The surface this binder covers, on an acyl-CoA thioesterase from Actinomycetes, runs from the N-terminal strand and its neighboring strands across a helix to a stretch of loop rich in proline and alanine. The binder is a 74-residue minibinder with three helices. All structures and binding outcomes described here are computational predictions, and none has been measured experimentally.

Target sequence: MVTHEEPVRVEFVDTDAGGRIHHTTALRWAERAEHQLLRAVGWPELTTFPRRRVAVEFHAPLRFGDEVVVRIRATTVGRTSITYGWSVLRGGEVCVEGSTTCVHVDADDRPSPVPDALRAALTGEAPAPEAPAPEARAPQAPAGTGAGRGPGGSDVTENWTTLSASSGA

Starting binder: NLYAEFLMREYRSGKYSREFVLKMLDNNRQFHERRYERHKAAKERGMDISEEVLDRYREAAETYRRLYEEVKAQ

A model of the two together, with the target as the first chain:
Amino acid sequence: MVTHEEPVRVEFVDTDAGGRIHHTTALRWAERAEHQLLRAVGWPELTTFPRRRVAVEFHAPLRFGDEVVVRIRATTVGRTSITYGWSVLRGGEVCVEGSTTCVHVDADDRPSPVPDALRAALTGEAPAPEAPAPEARAPQAPAGTGAGRGPGGSDVTENWTTLSASSGA
Amino acid sequence: NLYAEFLMREYRSGKYSREFVLKMLDNNRQFHERRYERHKAAKERGMDISEEVLDRYREAAETYRRLYEEVKAQ
């Protein structure tokens, strides 16, 4: 299984008034790490799949200014589902760990088989001869990762990222 | 690298224009180079980033760079 590691610094937007992360912060980090894993293995679609299940265990508190690594891999690639195992590490110590199960869907949002190329990419095996074509468009330039500066919500970042990346679509 | 393979297939079949493919190849090269630099800097600060993650970004950037030059030469 291919492992991805995403460096993250705990920012004010990630925390409550006491400076500890909100219990939902790690889920947002895990989703970002999932996107980066998919991009790192060259998967052409930039959207995440619908979530079916999320489970999280909190082992140690994280605070503003902490530098952490989010480590993620696919642990199971089923017929229509993918389960990711992920962890948040500070200095190599696991502070949060969890799993996310998502469902691969077709253009009508119906469950459909995980493409062989995606399965091979996540497992580190040789890809199948026929990679699936992106349905809607070629991926936009992923300039948006540099725009994660937006406190107050993910929507602001996505909007200007889409603008700067979409000029060639 | 599935996306690079897809772009080149669509280019060679005539479905995607040379100009569009050059733009996408260059954009993806820049993206993976920025990801490489970000992760390298984190590793240099002592964060637990594996060489495998760095290698994947570097290899992806080099693939897009090589294909860009190939298409540009046509």
């Amino acid at each position: 299984m291919v492992t991805h590691e995403e460096p993250v610094r705990v920012e004010f937007v990630d925390t409550d008034a006491g400076g500890r992360i909100h219990h939902t912060t790690a889920l947002r980090w895990a989703e970002r790490a999932e996107h980066q894993l998919l991009r790192a293995v060259g998967w052409p679609e930039l959207t995440t799949f619908p979530r079916r299940r999320v489970a999280v265990e909190f082992h140690a508190p994280l605070r503003f200014g902490d530098e952490v690594v989010v480590r993620i891999r696919a642990t199971t690639v089923g017929r229509t589902s993918i389960t990711y195992g992920w962890s948040v590490l500070r200095g190599g110590e696991v502070c949060v760990e969890g799993s996310t199960t998502c469902v691969h869907v077709d253009a009508d949002d119906r469950p459909s088989p995980v493409p062989d190329a995606l399965r091979a990419a996540l497992t580190g095996e040789a890809p199948a001869p026929e990679a699936p074509a992106p349905e809607a468009r070629a991926p936009q330039a992923p300039a948006g990762t540099g725009a994660g500066r937006g406190p107050g919500g993910s929507d602001v970042t996505e909007n200007w990222t889409t603008l700067s990346a979409s000029s060639g679509a | 690298n599935l996306y690079a393979e897809f772009l080149m297939r669509e280019y060679r079949s005539g479905k995607y224009s040379r100009e569009f493919v050059l733009k996408m190849l260059d954009n993806n090269r820049q993206f993976h180079e920025r990801r490489y630099e970000r992760h390298k800097a984190a590793k240099e600060r002592g964060m637990d980033i594996s060489e495998e993650v760095l290698d994947r970004y570097r290899e992806a950037a080099e693939t897009y760079r090589r294909l860009y030059e190939e298409v540009k030469a046509q």

Each mutant carries substitutions in the binder and is compared with the parent sequence, the best design up to that point.

The first mutant is Phe31→Asn/Met47→Phe. Phe31, in helix 2, rests against target Arg39, while Met47, in the following loop, lies on target Pro7, Glu67, Val68 and Val69. Per the model, the pair probably impairs recognition of the target. The binder shifts, Phe47 keeps the same neighbors, and Asn31 has no lasting partner. Losing the ring at 31 is a plausible cause, though the stiffer side chain at 47 could also contribute.

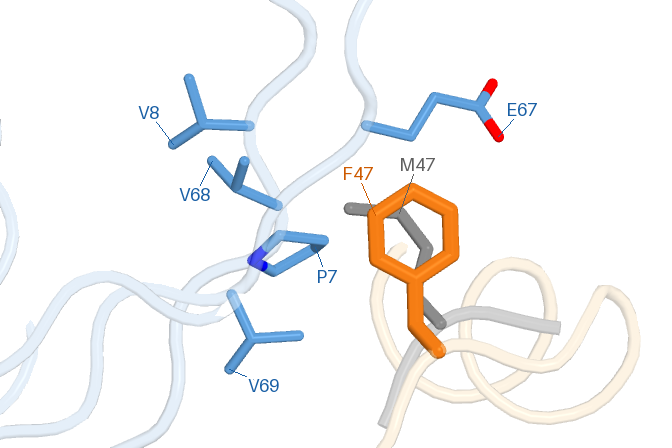
Met47→Phe beside target Pro7, Glu67, Val68 and Val69, with the old side chain gray, the new one orange and target residues blue. In every panel, a dashed line is a polar contact in that particular model; a bond that most other predictions lack is treated as absent in the text.

In Arg35→Ser/Val53→Asn, the helix 2 arginine being replaced forms a salt bridge with target Glu6 and a hydrogen bond with target Gln36. The valine, in helix 3, sits against target His4 and Glu5. The prediction is a severe regression from the parent sequence. No reliable binding arrangement emerges, so neither substitution can be singled out.

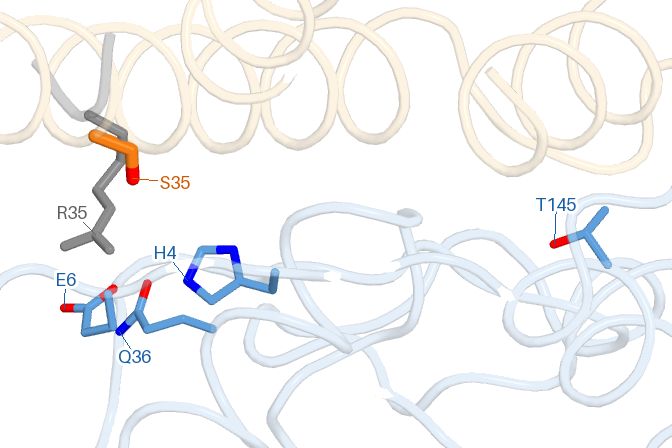
Arg35→Ser with target His4, Glu6 and Gln36.

Asn28→Met alters a helix 2 residue that only grazes target Arg39. Relative to the parent sequence, this makes a poorer predicted binder. The binder moves and the methionine just reaches target Pro142, but such marginal contacts do not explain the loss.

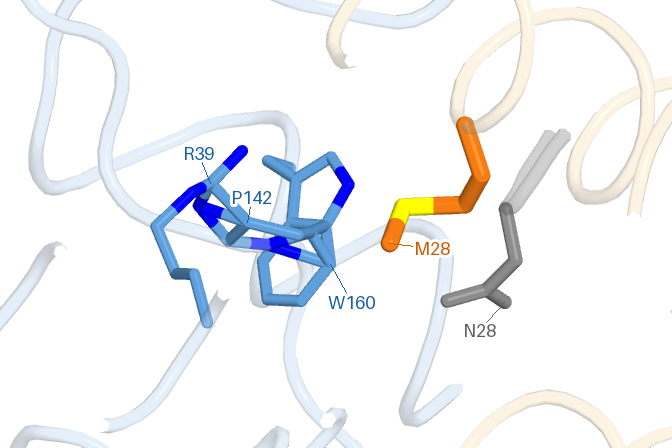
Asn28→Met with target Arg39, Pro142 and Trp160.

Val53→Leu adds one carbon to the side chain facing target His4 and Glu5. This mutant's predicted affinity sinks far below that of the parent sequence. The model again cannot place the binder with confidence. The space against the strand may suit a compact, branched valine and leave no room for leucine.

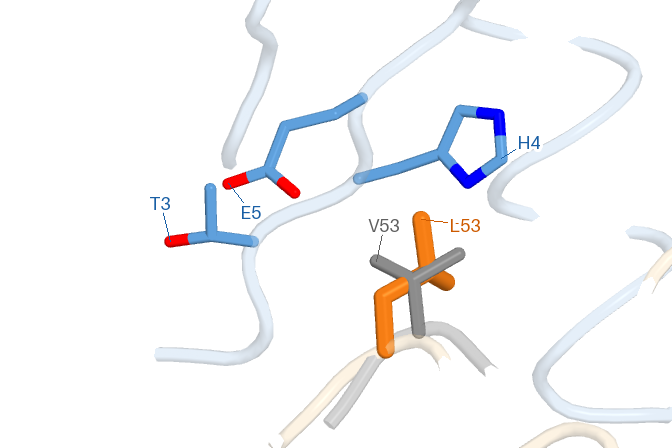
Val53→Leu with target Thr3, His4 and Glu5.

Phe6→Tyr/Phe31→Tyr adds a hydroxyl to two rings, one in helix 1 against target Pro134 and the other against target Arg39. Predicted binding goes up. As the binder resettles, Tyr6 meets target Ala131, Ala138 and Pro139, and Tyr31 hydrogen-bonds to target Gln36 while staying on Arg39. Tyrosine probably helps by combining aromatic packing with a polar tip, although the share of each position is unknown. Both substitutions enter the parent sequence.

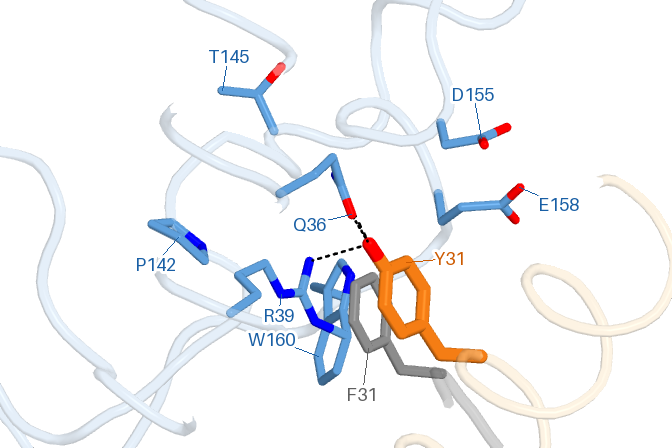
Phe31→Tyr with target residues including Gln36 and Arg39.

Gln30→Arg modifies a helix 2 position with no regular target partner. Computed affinity holds steady. The binder's placement changes, but the arginine also finds no partner, which likely explains the indifference. Gln30 stays.

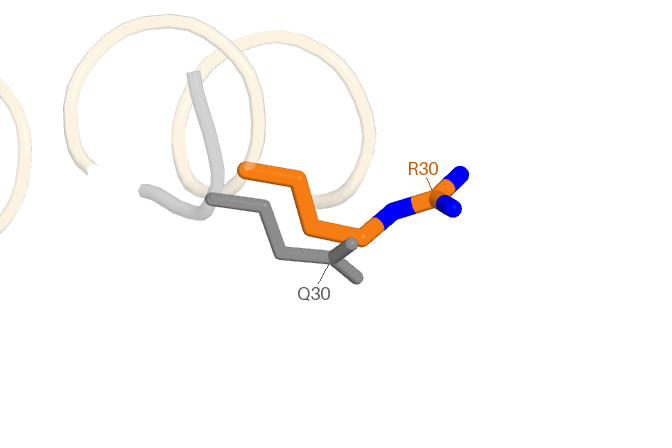
Gln30→Arg, with no target residue near enough to be drawn.

Asn28→Asp puts a negative charge where the asparagine brushes target Arg39. According to the model, recognition of the target probably remains intact. In a shifted complex, Asp28 forms salt bridges with target Arg39 and Arg137. Exposed ion pairs often repay little more than the cost of displacing water, which may be the case here. The substitution is not kept.

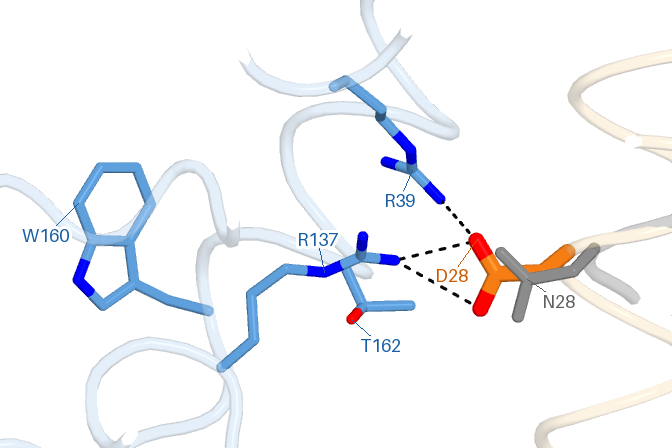
Asn28→Asp with target Arg39, Arg137 and Trp160.

Glu5→Arg/Arg56→Gly changes a helix 1 glutamate with no stable target contact and a helix 3 arginine that hydrogen-bonds to the backbone of target Thr3. The modeled result is a step back from the parent sequence. The binder shifts, and neither new residue engages the target. Glycine removes the hydrogen bond and tends to loosen helices, so it is the likelier cause, though it is not tested alone.

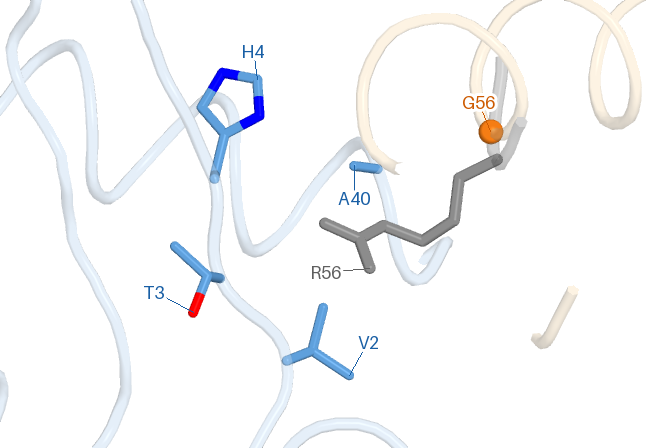
Arg56→Gly with target Val2, Thr3, His4 and Ala40.

Asn28→Met returns, now in the parent sequence with both tyrosines, where Asn28 still skims target Arg39. The mutant is predicted to be a roughly equivalent binder. After a shift, Met28 lies against target Trp160 without evident benefit, and it is not adopted. The effect of this substitution appears to depend on its background.

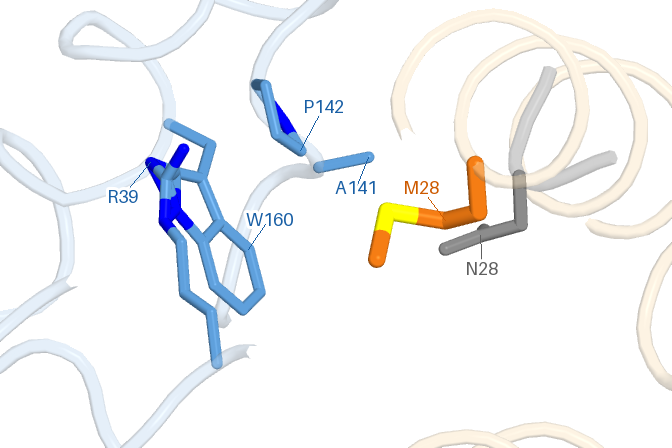
Asn28→Met with target Arg39, Ala141, Pro142 and Trp160.

His39→Phe replaces a helix 2 histidine that hydrogen-bonds to the backbone of target Glu5 and leans on target Pro7. Affinity probably drops below that of the parent sequence in the model. Phe39 touches target His4, Glu6 and Pro7, but the binder moves, parting its Tyr3 from target Pro139 and its Ile49 from target Val69. The strand's backbone seems to need a polar partner, which phenylalanine cannot supply.

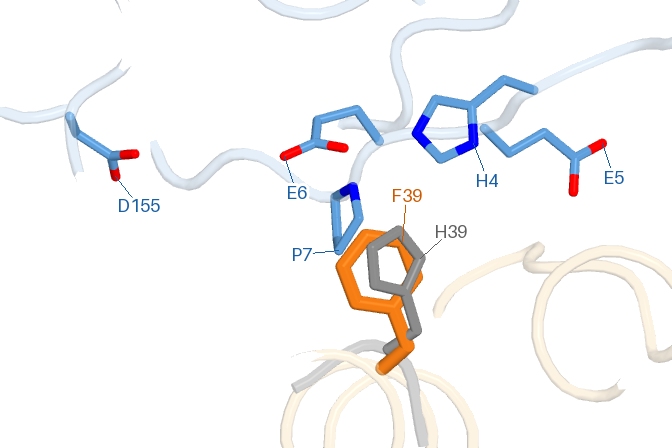
His39→Phe with target His4, Glu5, Glu6 and Pro7.

Tyr16→Phe/Tyr31→Val involves a loop tyrosine in faint contact with target Ala138 and the tyrosine that engages target Gln36 and Arg39. Predicted binding goes down sharply. The binder is displaced, Phe16 has no consistent contact, and Val31 only grazes target Ser154. As with the earlier Asn31 mutant, the loss accompanies removal of the ring at 31, although each carries a second substitution.

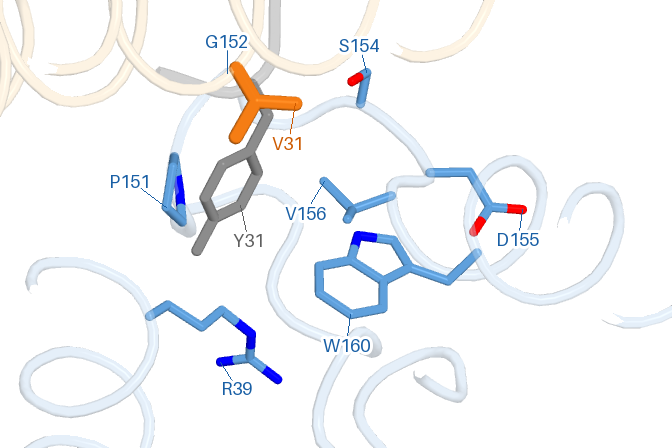
Tyr31→Val with target residues including Arg39, Ser154 and Trp160.

Arg45→His changes the end of helix 2, where the arginine forms a salt bridge with target Glu67. Modeled affinity rises. His45 hydrogen-bonds to the same glutamate, and the binder repositions so that its Ala42 and Met47 meet target Trp160, while its Tyr3 leaves target Pro139. The shorter side chain may permit this nonpolar packing while still satisfying the carboxylate. His45 joins the parent sequence.

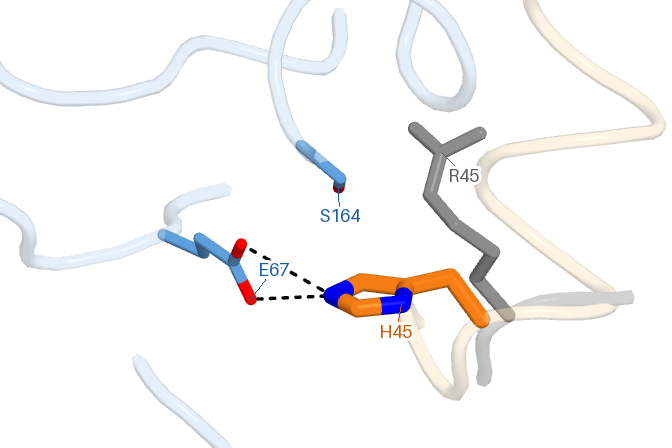
Arg45→His with target Glu67 and Ser164.

Arg35→Glu/Ile49→Leu reverses the charge facing target Glu6 and reshapes a loop residue resting on target Pro7 and Val69. Per the model, the pair probably weakens recognition. Glu35 sits near the like-charged Glu6, and Leu49 keeps its neighbors and adds target Glu5. The binder shifts, breaking the salt bridge from its Asp48 to target Arg71 and the packing of its Arg56 on target Val2. Either repulsion or altered loop packing could be responsible.

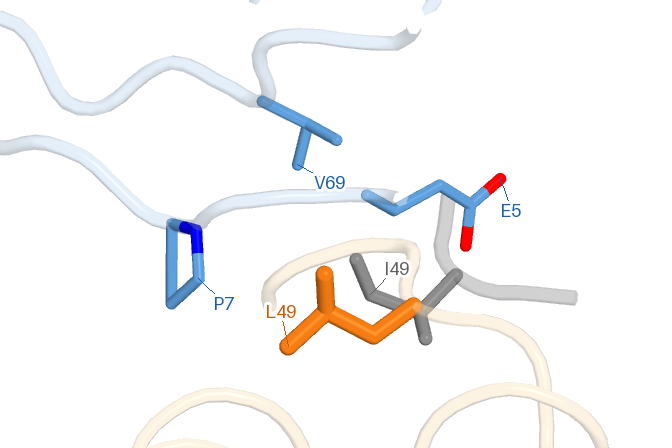
Ile49→Leu with target Glu5, Pro7 and Val69.

Leu2→Pro lies at the start of helix 1, where the leucine touches target Gly42, Trp43, Ala117 and Ala131 and shares a backbone hydrogen bond with Gly42. The prediction is an improvement on the parent sequence. Pro2 gives up that bond and Ala131 but keeps the other packing, and binder Tyr57 gains target Ala40. Proline is well suited to a helix's first turn and may stiffen this end against the nonpolar patch. It is carried forward.

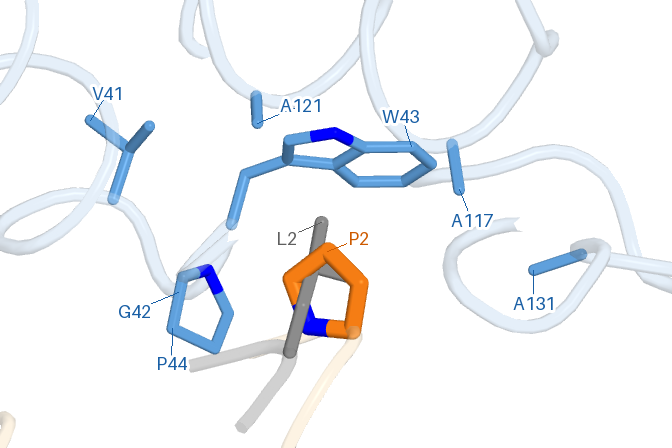
Leu2→Pro with target residues including Gly42, Trp43 and Ala117.

Arg35→Glu now comes alone, removing the arginine that bonds with target Glu6 and Gln36. Relative to the parent sequence, predicted binding is about equivalent. Glu35 lies near Glu6, and binder Arg38 loses its hydrogen bond to the backbone of target Pro7. However, binder His39 gains packing on target His4 and a hydrogen bond to Glu6, which may compensate. This casts suspicion on Leu49 in the earlier pair, though the parent sequence has since changed. Arg35 stays.

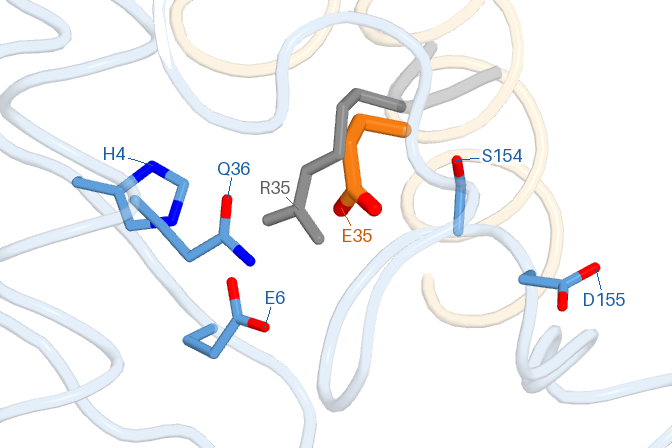
Arg35→Glu with target His4, Glu6 and Gln36.

Tyr6→Asn replaces a ring that now lies on target Ala133 and Pro134 and hydrogen-bonds to the backbone of target Arg137. This mutant's computed affinity probably falls below that of the parent sequence. Asn6 scarcely reaches target Ala136, and binder Tyr57 loses target Ala40. Asparagine is apparently too small to cover the loop.

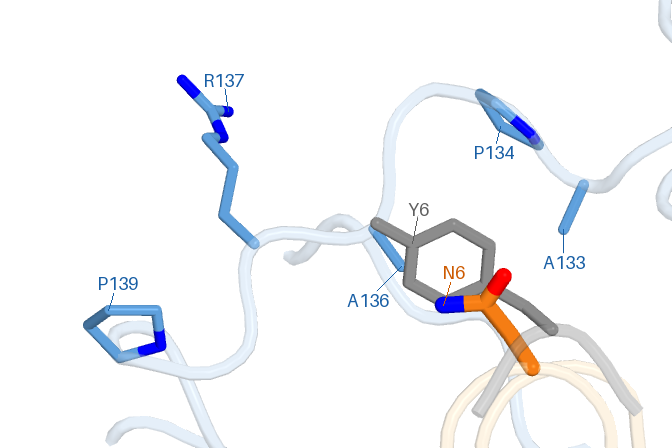
Tyr6→Asn with target Ala133, Pro134, Ala136 and Arg137.

Tyr6→Val/Asp48→Tyr exchanges the same ring along with the loop aspartate paired with target Arg71. Predicted binding goes down. Val6 makes only slight contact with target Ala133, and Tyr48 lies on target Gly91 and Gly92 in place of the salt bridge. The result fits a need for a large residue at 6, but the lost ion pair may matter too.

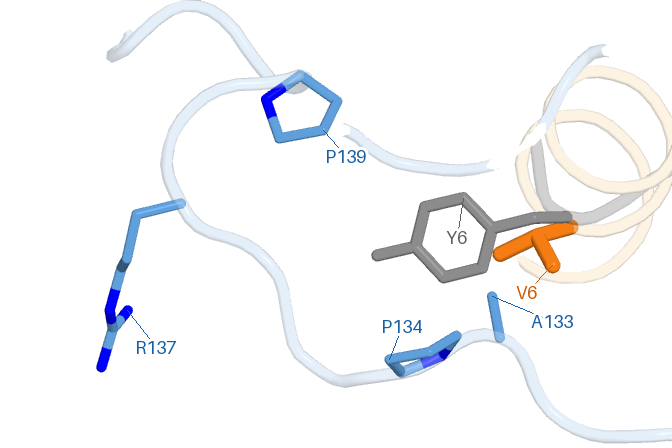
Tyr6→Val with target Ala133, Pro134, Arg137 and Pro139.

Gln30→Arg/Arg35→Glu combines a change at the unpartnered glutamine with removal of the arginine bound to target Glu6 and Gln36. Modeled affinity holds steady. Arg30 stays clear of the target, and the contacts of binder His39 and Arg38 rearrange as they do with Glu35 alone, suggesting the same compensation. Neither substitution is kept.

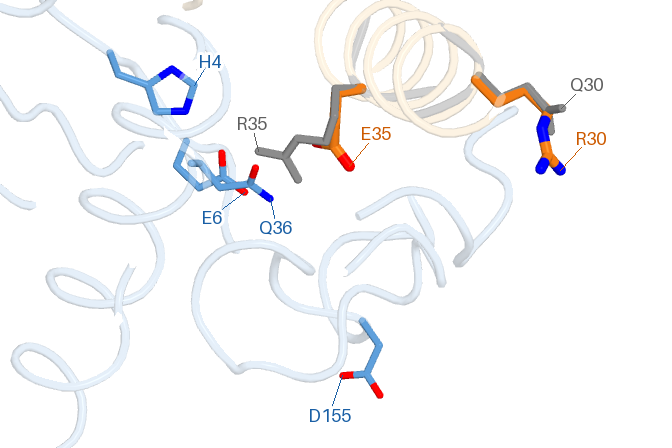
Gln30→Arg/Arg35→Glu with target His4, Glu6, Gln36 and Asp155.

The best design overall carries Leu2→Pro/Phe6→Tyr/Phe31→Tyr/Arg45→His. It is predicted to bind far better than the starting design, with a confidently modeled interface.

Final binder: NPYAEYLMREYRSGKYSREFVLKMLDNNRQYHERRYERHKAAKEHGMDISEEVLDRYREAAETYRRLYEEVKAQ

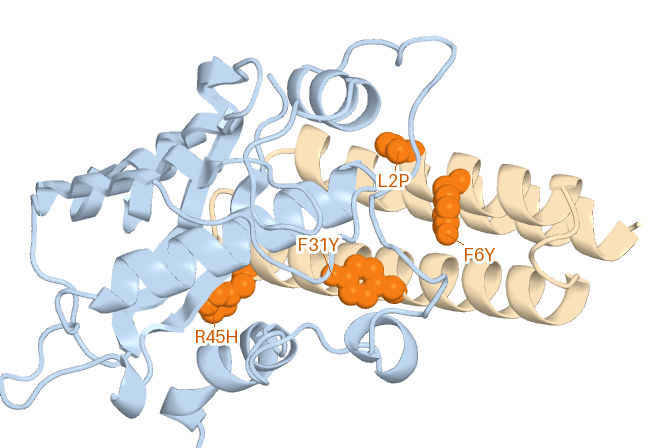
The whole final complex, with the target pale blue, the binder pale orange and the side chains that differ from the start as orange spheres.

Along the target's N-terminal strand, the predictions favor a compact valine at binder position 53 and a hydrogen-bonding histidine at 39. Arg38, Ser50 and Arg56 supply further polar bonds there, and Met47 and Ile49 cover target Pro7 and Val69, though none of these is tested alone. Beside the strand, histidine is preferred to arginine at 45, facing target Glu67, and Asp48 pairs with target Arg71.

Elsewhere, the predictions favor proline at binder position 2 against target Trp43 and Ala117, tyrosine at 6 on the loop around target Pro134, and tyrosine at 31 between target Gln36 and Arg39. Positions 28, 30 and 35 yield no gain from the residues tried, and a new salt bridge is no guarantee of one. The changes to avoid are leucine at 53, phenylalanine at 39, small residues at 6 and, on evidence from paired substitutions only, small residues at 31 or glycine at 56.